Client: The target is an RNA-binding protein from Bacteroidota, and the site lies mostly on its helices.

Its sequence is: MGSYSIGEALNLLLERSKWKPKVTELRMREEWEAITSKTIAKYTRDVKLQNGVLTIYTDVAPLKQELFFGKEQLIRNINEYFKEMVVNDIVVK

The starting nanobody, numbered sequentially, is: QLQLVESGGGLVQAGGSMRLSCAASRNSNIVYMGWHRQAPGKQRELVAKIMFDFIEYADSVKGRFTISRDNTKNTVYLQMNSLKVEDTAVYYCAAAAGLFLPPYWGQGTQVTVSS

Here is the predicted structure of the unmutated complex.
Amino acid sequence: MGSYSIGEALNLLLERSKWKPKVTELRMREEWEAITSKTIAKYTRDVKLQNGVLTIYTDVAPLKQELFFGKEQLIRNINEYFKEMVVNDIVVK
Amino acid sequence: QLQLVESGGGLVQAGGSMRLSCAASRNSNIVYMGWHRQAPGKQRELVAKIMFDFIEYADSVKGRFTISRDNTKNTVYLQMNSLKVEDTAVYYCAAAAGLFLPPYWGQGTQVTVSS
Repeated sequence: MGSYSIGEALNLLLERSKWKPKVTELRMREEWEAITSKTIAKYTRDVKLQNGVLTIYTDVAPLKQELFFGKEQLIRNINEYFKEMVVNDIVVK
Repeated sequence: QLQLVESGGGLVQAGGSMRLSCAASRNSNIVYMGWHRQAPGKQRELVAKIMFDFIEYADSVKGRFTISRDNTKNTVYLQMNSLKVEDTAVYYCAAAAGLFLPPYWGQGTQVTVSS
């Protein structure tokens, strides 16, 4: 008797919200350059996001230091980019 | 307070060369120094930056412009070769003391390239 609405489709997506952390991590990885910069992205080997903790992997020692010292501002920039609280701490490895 | 003093702008013919310099008032663990430019009616755009030992250029200036830094003088230079009329802009020096801190800006210096 009727078609399914966009509202019904959105409800199905909300029921699947357990995938949101994986989608957020994928966006973090794919959009890392836009979030940070060309230079930071070039020297980032990988990023992982689990339970609000973003782990940034880099082999460049001066970059590790600056990411660590700037992590509170980086958290703010990331959450502003996503328009929600997706990161609450950063670990640099 | 970090202050930036730019010099070297002016008028030059197309195909010519010009060197800009920018001195920072003190060494405050400056992480990033660089140059941006703004042509009339356009948004300010990155030209070149130096961060640690890494150098980045805008695609439009690669091979023509060279950025360099003298850490003992807290001075960054922009050597501009093979200048084109589209390089005409106000060039701004930028410097930041941290990776994600807002940069300090110089007052700008006009570069005008005539045909």

Consultant: Every structure and outcome here is predicted, with nothing measured. Substitutions are always in the binder, and the residues they touch are the target's.

Client: The first round puts arginine in place of Asn29 and leucine in place of Phe52. What happens?

Consultant: Asn29, in CDR1, has no regular partner, while Phe52, in CDR2, rests against Pro62, Leu63 and Glu66. The variant scores above the start and becomes the parent for further substitutions. Arg29 forms a salt bridge with Glu66, and Leu52 keeps Leu63 and Glu66. The added charge pair plausibly helps, though neither substitution is tested alone.

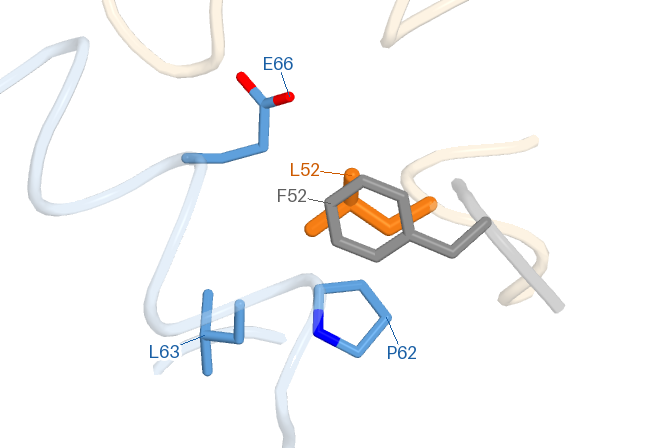
Leucine in place of Phe52 by target Pro62, Leu63 and Glu66, with the old side chain gray, the new orange and the target's residues blue. These views use one predicted model apiece and draw its polar contacts as dashes; the text follows the consensus of the predictions, so the two can differ.

Client: What about valine in place of Phe54, aspartate in place of Glu56 and leucine in place of Phe100?

Consultant: In CDR2, Phe54 touches Thr39 and Tyr43, and Glu56 touches Lys38. Phe100, in CDR3, nestles among Ile40, Leu67, Gly70, Gln73 and Leu74. This scores far below the parent. No reliable pose emerges, but leucine may underfill that largely hydrophobic patch.

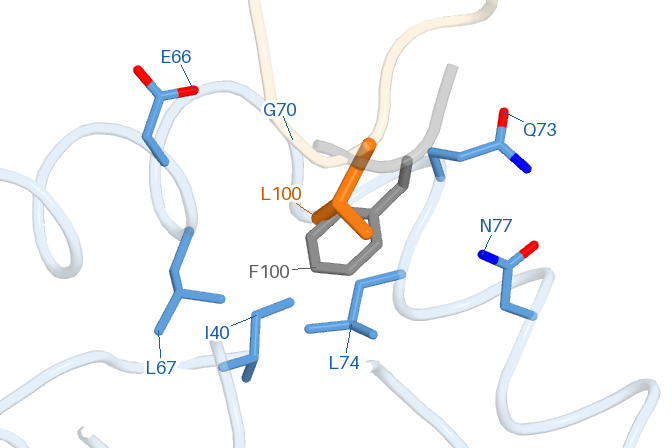
Leucine in place of Phe100, with target Ile40, Leu67 and Leu74.

Client: And tyrosine in place of Met51, with leucine in place of Phe54?

Consultant: Both CDR2 residues lie against Thr39, and Phe54 also meets Tyr43. The pair is predicted to bind more weakly, with a placement too uncertain to show why.

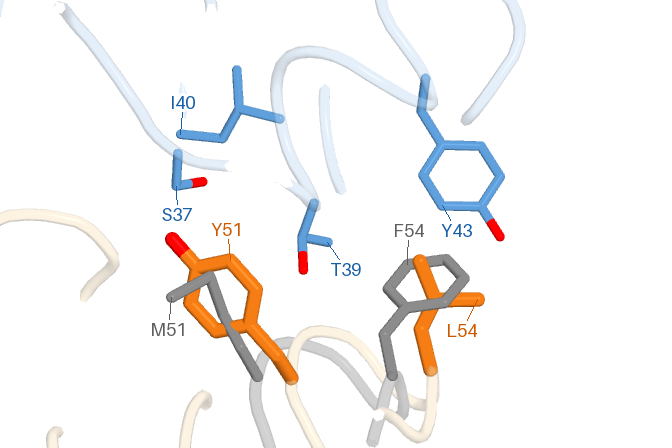
Tyrosine in place of Met51 and leucine in place of Phe54, near target Thr39 and Tyr43.

Client: Tyrosine in place of Phe54 and serine in place of Glu56?

Consultant: The old side chains cover Thr39, Tyr43 and Lys38. The result falls far below the parent, without a dependable pose. Removing a negative charge near Lys38 may contribute.

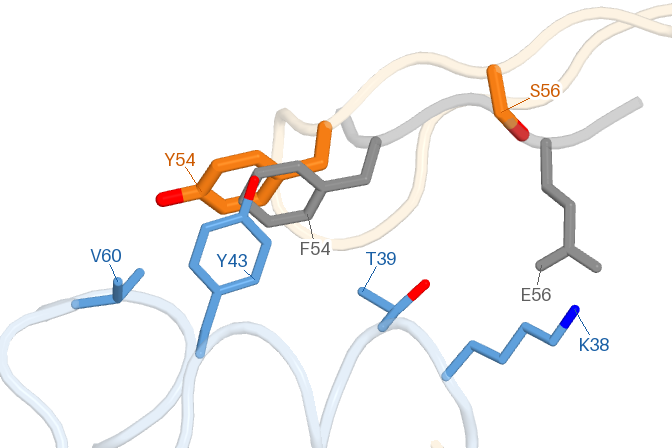
Tyrosine in place of Phe54 and serine in place of Glu56, near target Lys38, Thr39 and Tyr43.

Client: How about proline in place of Val31, glutamate in place of Met51 and glutamate in place of Leu101?

Consultant: Val31, in CDR1, touches Glu66, Met51 touches Thr39, and Leu101, in CDR3, has no consistent contact. This is predicted to bind much more tightly and becomes the parent. Pro31 stays on Glu66, Glu51 adds a hydrogen bond to Thr39, and Glu101 remains unengaged. Elsewhere in the binder, Glu56 gains a salt bridge to Lys38, Phe54 reaches Lys42, and Leu52 trades Glu66 for Pro62. A more acidic CDR2 probably suits these lysines, but the credit cannot be divided.

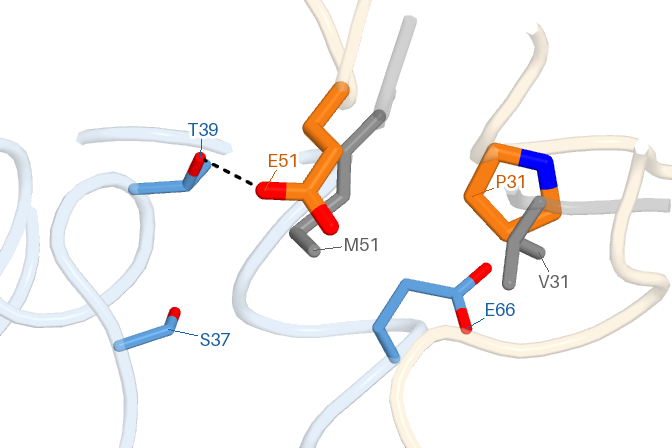
Glutamate in place of Met51 and proline in place of Val31, with target Ser37, Thr39 and Glu66.

Client: Isoleucine in place of Asp53, leucine in place of Phe54 and asparagine in place of Leu99?

Consultant: Asp53 grazes Tyr43, and Phe54 now spans Lys38, Thr39, Lys42 and Tyr43. Leu99, in CDR3, meets Ile40 and Glu66, with a backbone hydrogen bond to the latter. The variant scores far below the parent. Its pose is unresolved, though polar asparagine may be a poor neighbor for Ile40.

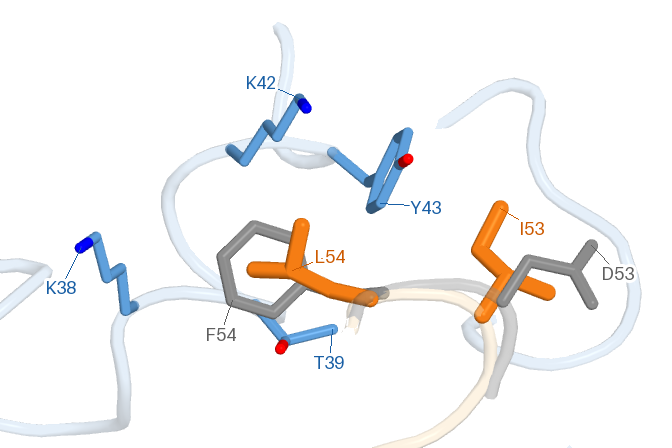
Isoleucine in place of Asp53 and leucine in place of Phe54, near target Lys42 and Tyr43.

Client: What of tyrosine in place of Glu56 and tyrosine in place of Phe100?

Consultant: Glu56 pairs with Lys38, and Phe100 occupies the hydrophobic patch. Predicted binding is much weaker, with no trustworthy pose. Losing the charge pair or burying a hydroxyl could each be costly.

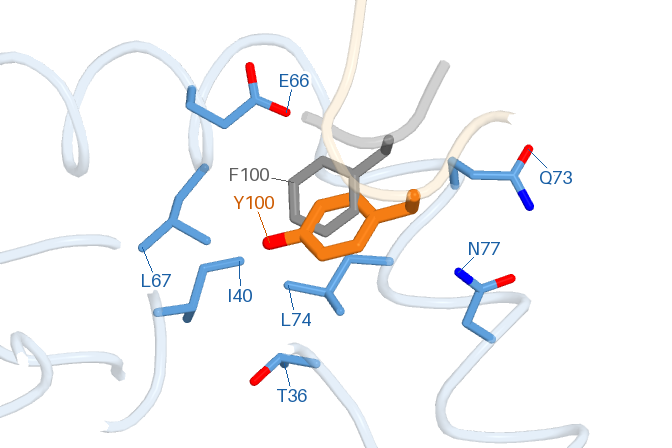
Tyrosine in place of Phe100, among target Ile40, Leu67 and Leu74.

Client: Asparagine in place of Arg29, proline in place of Glu56 and tyrosine in place of Leu99?

Consultant: Arg29 bridges to Glu66 and leans on Phe69, Glu56 bridges to Lys38, and Leu99 meets Ile40 and Glu66. This round lands far below the parent. The binder cannot be placed reliably, perhaps because both salt bridges become impossible.

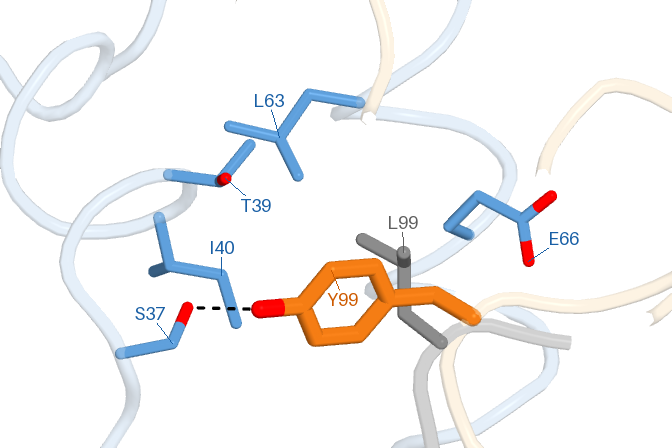
Tyrosine in place of Leu99, near target Ile40, Leu63 and Glu66.

Client: And lysine in place of Arg29, with alanine in place of Phe54?

Consultant: Arg29 holds Glu66 and Phe69, and Phe54 lies along the Lys38 to Tyr43 stretch. This scores below the parent. Lys29 finds no lasting partner, Ala54 keeps only Thr39, and binder Glu56 loses its salt bridge, although binder Leu52 gains Tyr43. The thinner interface probably explains the drop.

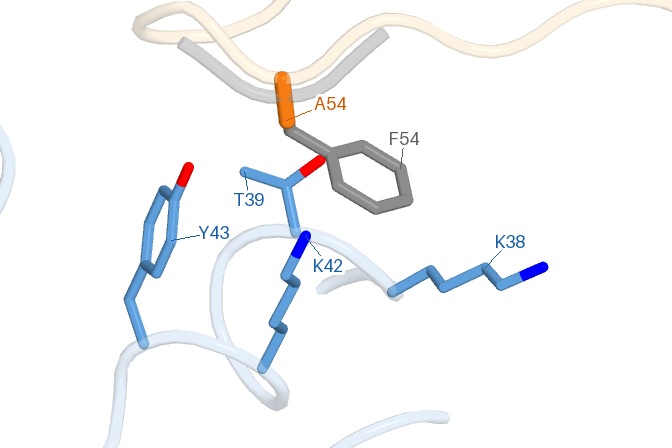
Alanine in place of Phe54, with target Lys38, Thr39, Lys42 and Tyr43.

Client: What if lysine in place of Arg29 comes with aspartate in place of Glu56?

Consultant: The originals form the salt bridges to Glu66 and Lys38. The variant is predicted to bind more weakly. Asp56 keeps its bridge, but Lys29 only brushes Pro62, and binder Leu99 leaves Ile40. Positive charge alone seems insufficient at position 29, where arginine offers a broader, flatter hydrogen-bonding group.

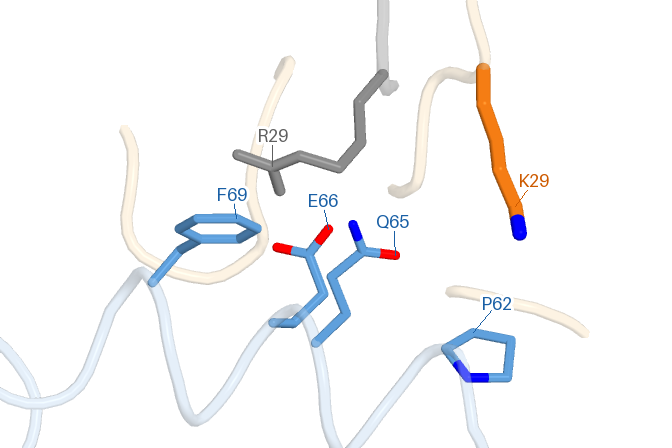
Lysine in place of Arg29, near target Pro62, Glu66 and Phe69.

Client: Valine in place of Leu52 and glutamate in place of Asp53?

Consultant: Leu52 touches Thr39, Pro62 and Leu63, while Asp53 skims Tyr43. This scores about level with the parent, which stays. Val52 meets Pro62, Leu63 and Glu66, and Glu53 hardly reaches Val60 and Pro62. Binder Glu51 gains a hydrogen bond to Ser37, while the Lys38 salt bridge and the backbone bond to Glu66 disappear. Gains and losses may cancel.

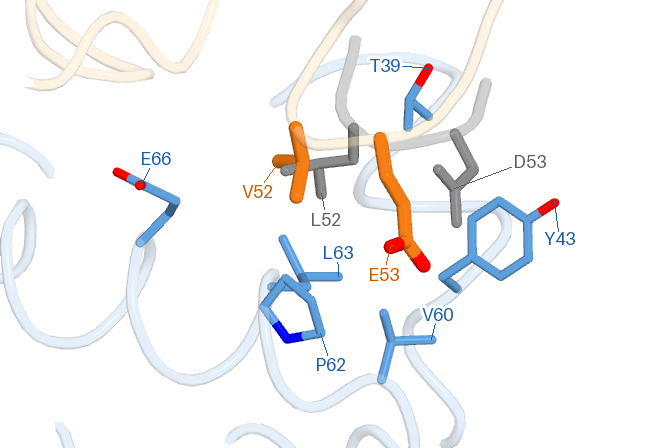
Valine in place of Leu52 and glutamate in place of Asp53, near target Val60, Pro62 and Leu63.

Client: How about lysine in place of Arg29, alanine in place of Met33 and aspartate in place of Glu56?

Consultant: Arg29 and Glu56 make their salt bridges, while Met33, in CDR1, has no regular target contact. The variant scores far below the parent. Asp56 still pairs with Lys38, but Lys29 is disengaged, and binder Tyr32 takes over from Pro31 against Glu66. Only Ala33 separates this from the milder loss in round ten, so methionine may support the loop's shape.

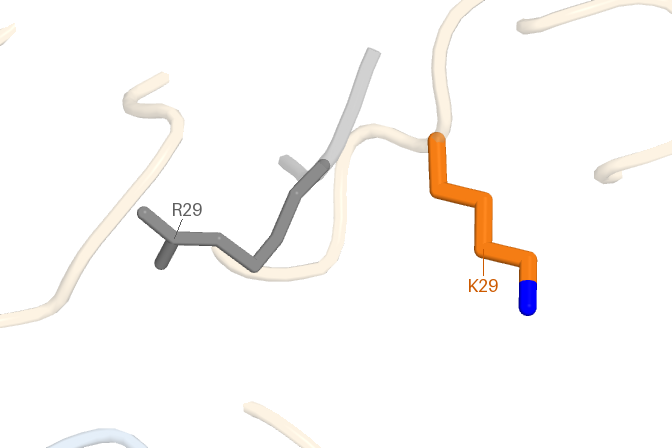
Lysine in place of Arg29, with the old binder laid onto the new pose and no target residue near enough to draw.

Client: Histidine in place of Gly98 and isoleucine in place of Leu99?

Consultant: Gly98 grazes Glu66, and Leu99 meets Ile40 and Glu66. This is predicted to bind far more weakly. His98 still grazes Glu66, and Ile99 keeps both neighbors but lacks the backbone hydrogen bond. The Lys38 salt bridge also goes, despite new CDR3 contacts with target Gln73 and Asn77. Replacing flexible glycine and branching near the backbone may distort the loop.

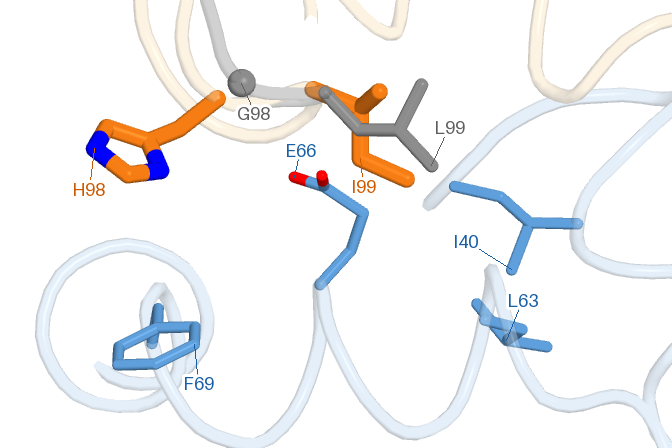
Histidine in place of Gly98 and isoleucine in place of Leu99, near target Ile40 and Glu66.

Client: And asparagine in place of Pro31, with serine in place of Phe100?

Consultant: Pro31 rests on Glu66, and Phe100 sits in the hydrophobic patch. The pair scores far below the parent, with no settled pose. Small, polar serine probably leaves that patch uncovered.

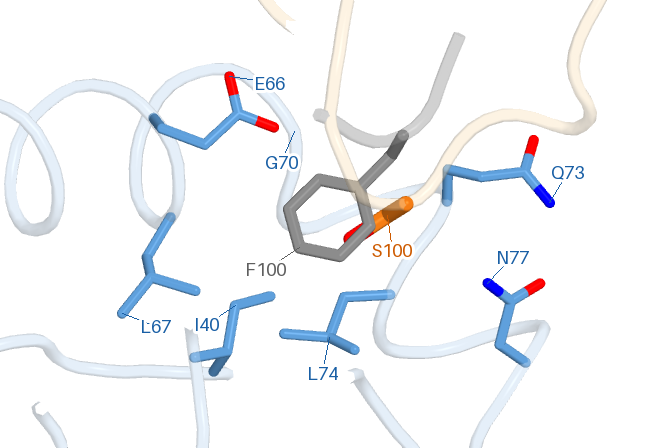
Serine in place of Phe100, with target Ile40, Leu67 and Leu74.

Client: Lysine in place of Arg29, phenylalanine in place of Leu52 and serine in place of Phe54?

Consultant: Arg29 engages Glu66 and Phe69; Leu52 meets Thr39, Pro62 and Leu63; Phe54 covers the Lys38 to Tyr43 stretch. Binding is predicted to be much weaker. The pose is too doubtful to interpret, though the loss fits the other Lys29 variants.

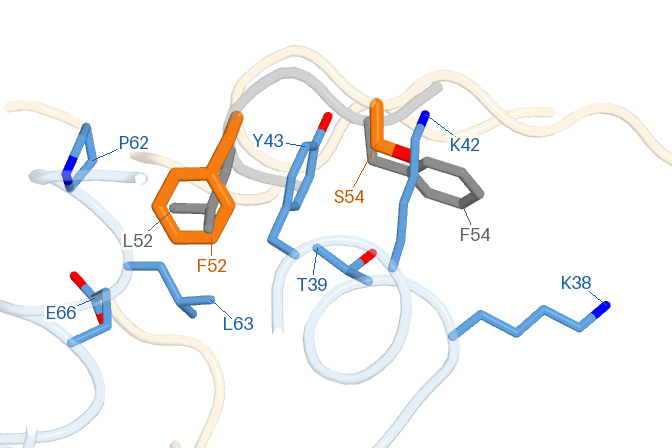
Phenylalanine in place of Leu52 and serine in place of Phe54, near target Thr39, Tyr43 and Leu63.

Client: What about tryptophan in place of Tyr32, aspartate in place of Phe54 and aspartate in place of Glu56?

Consultant: Tyr32, in CDR1, has no consistent partner. Phe54 touches Lys38, Thr39, Lys42 and Tyr43, and Glu56 pairs with Lys38. This scores above the parent and replaces it. Asp54 stays against Thr39 and Tyr43, hydrogen-bonds to Thr39 and forms a salt bridge with Lys42. Asp56 keeps Lys38, Trp32 remains unengaged, and binder Glu51 moves its hydrogen bond to Ser37. Aspartate supplies a charge that the other replacements at 54 lack, a likely benefit, though it is not isolated.

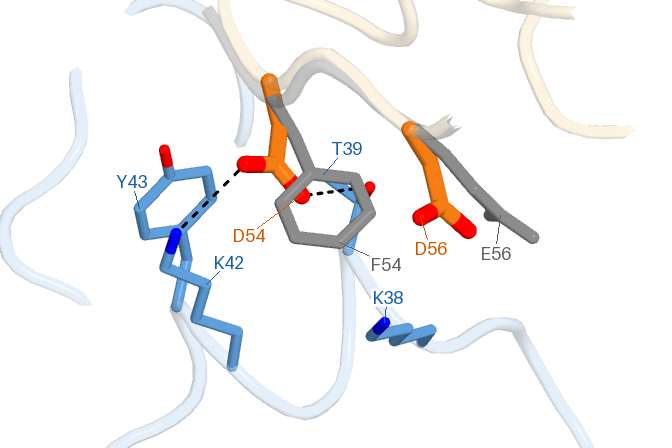
Aspartate in place of both Phe54 and Glu56, with target Lys38, Thr39, Lys42 and Tyr43.

Client: Leucine in place of Arg29, aspartate in place of Glu51 and tryptophan in place of Phe100?

Consultant: Arg29 holds Glu66 and Phe69, Glu51 meets Ser37 and Thr39, and Phe100 fills its patch. This falls far below the new parent, without a credible pose. Leucine cannot form a salt bridge, and tryptophan may be too bulky.

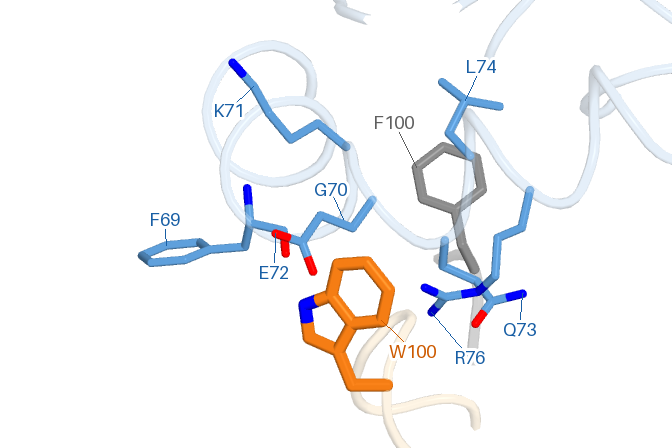
Tryptophan in place of Phe100, laid onto the parent's pose near target Phe69, Gly70 and Gln73.

Client: And valine in place of Arg29, threonine in place of Glu51 and tryptophan in place of Asp56?

Consultant: The old residues make polar links to Glu66, Ser37 and Lys38, respectively. The variant is predicted to bind much more weakly. Its placement is uncertain, but removing these charges plausibly spoils the match to the target.

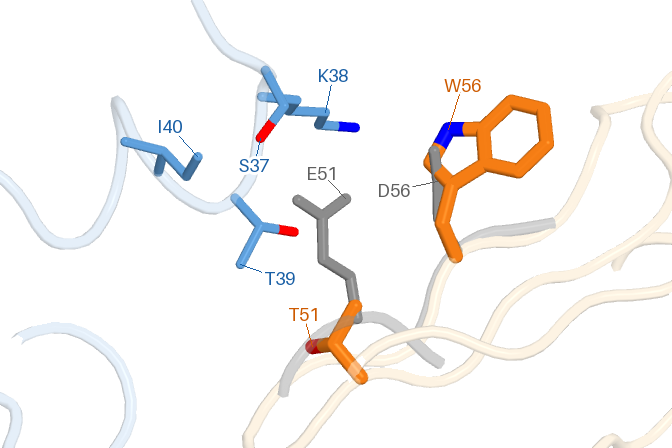
Threonine in place of Glu51 and tryptophan in place of Asp56, laid onto the parent's pose near target Ser37, Lys38 and Thr39.

Client: Which design comes out best?

Consultant: The one carrying the substitutions of rounds one, five and sixteen. It scores far above the start, with moderate confidence in its predicted interface.

Its sequence is: QLQLVESGGGLVQAGGSMRLSCAASRNSRIPWMGWHRQAPGKQRELVAKIELDDIDYADSVKGRFTISRDNTKNTVYLQMNSLKVEDTAVYYCAAAAGLFEPPYWGQGTQVTVSS

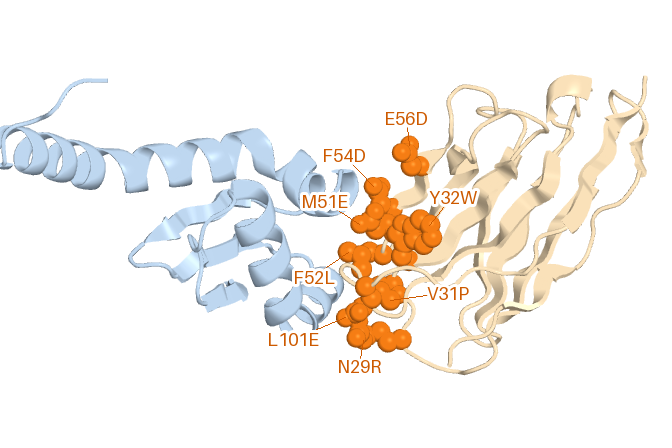
The final complex, with the target pale blue, the binder pale orange and side chains that differ from the start as orange spheres.

Client: So what does this target want from a binder?

Consultant: The predictions favor hydrophobic packing flanked by matched charges. They keep binder Phe100 on the patch around target Ile40, Leu67 and Leu74, Leu99 against Ile40 and Glu66, and a modest aliphatic residue at 52 against Pro62 and Leu63. For target Glu66, they favor arginine at 29, with Pro31 alongside. For target Ser37, Lys38, Thr39 and Lys42, they favor an acidic CDR2 with Glu51, Asp54 and either acid at 56.

They disfavor lysine at 29, uncharged residues at 56, alanine at 33 and the replacements tried at 98 to 100. Every round combines substitutions, so these single-position preferences remain inferences.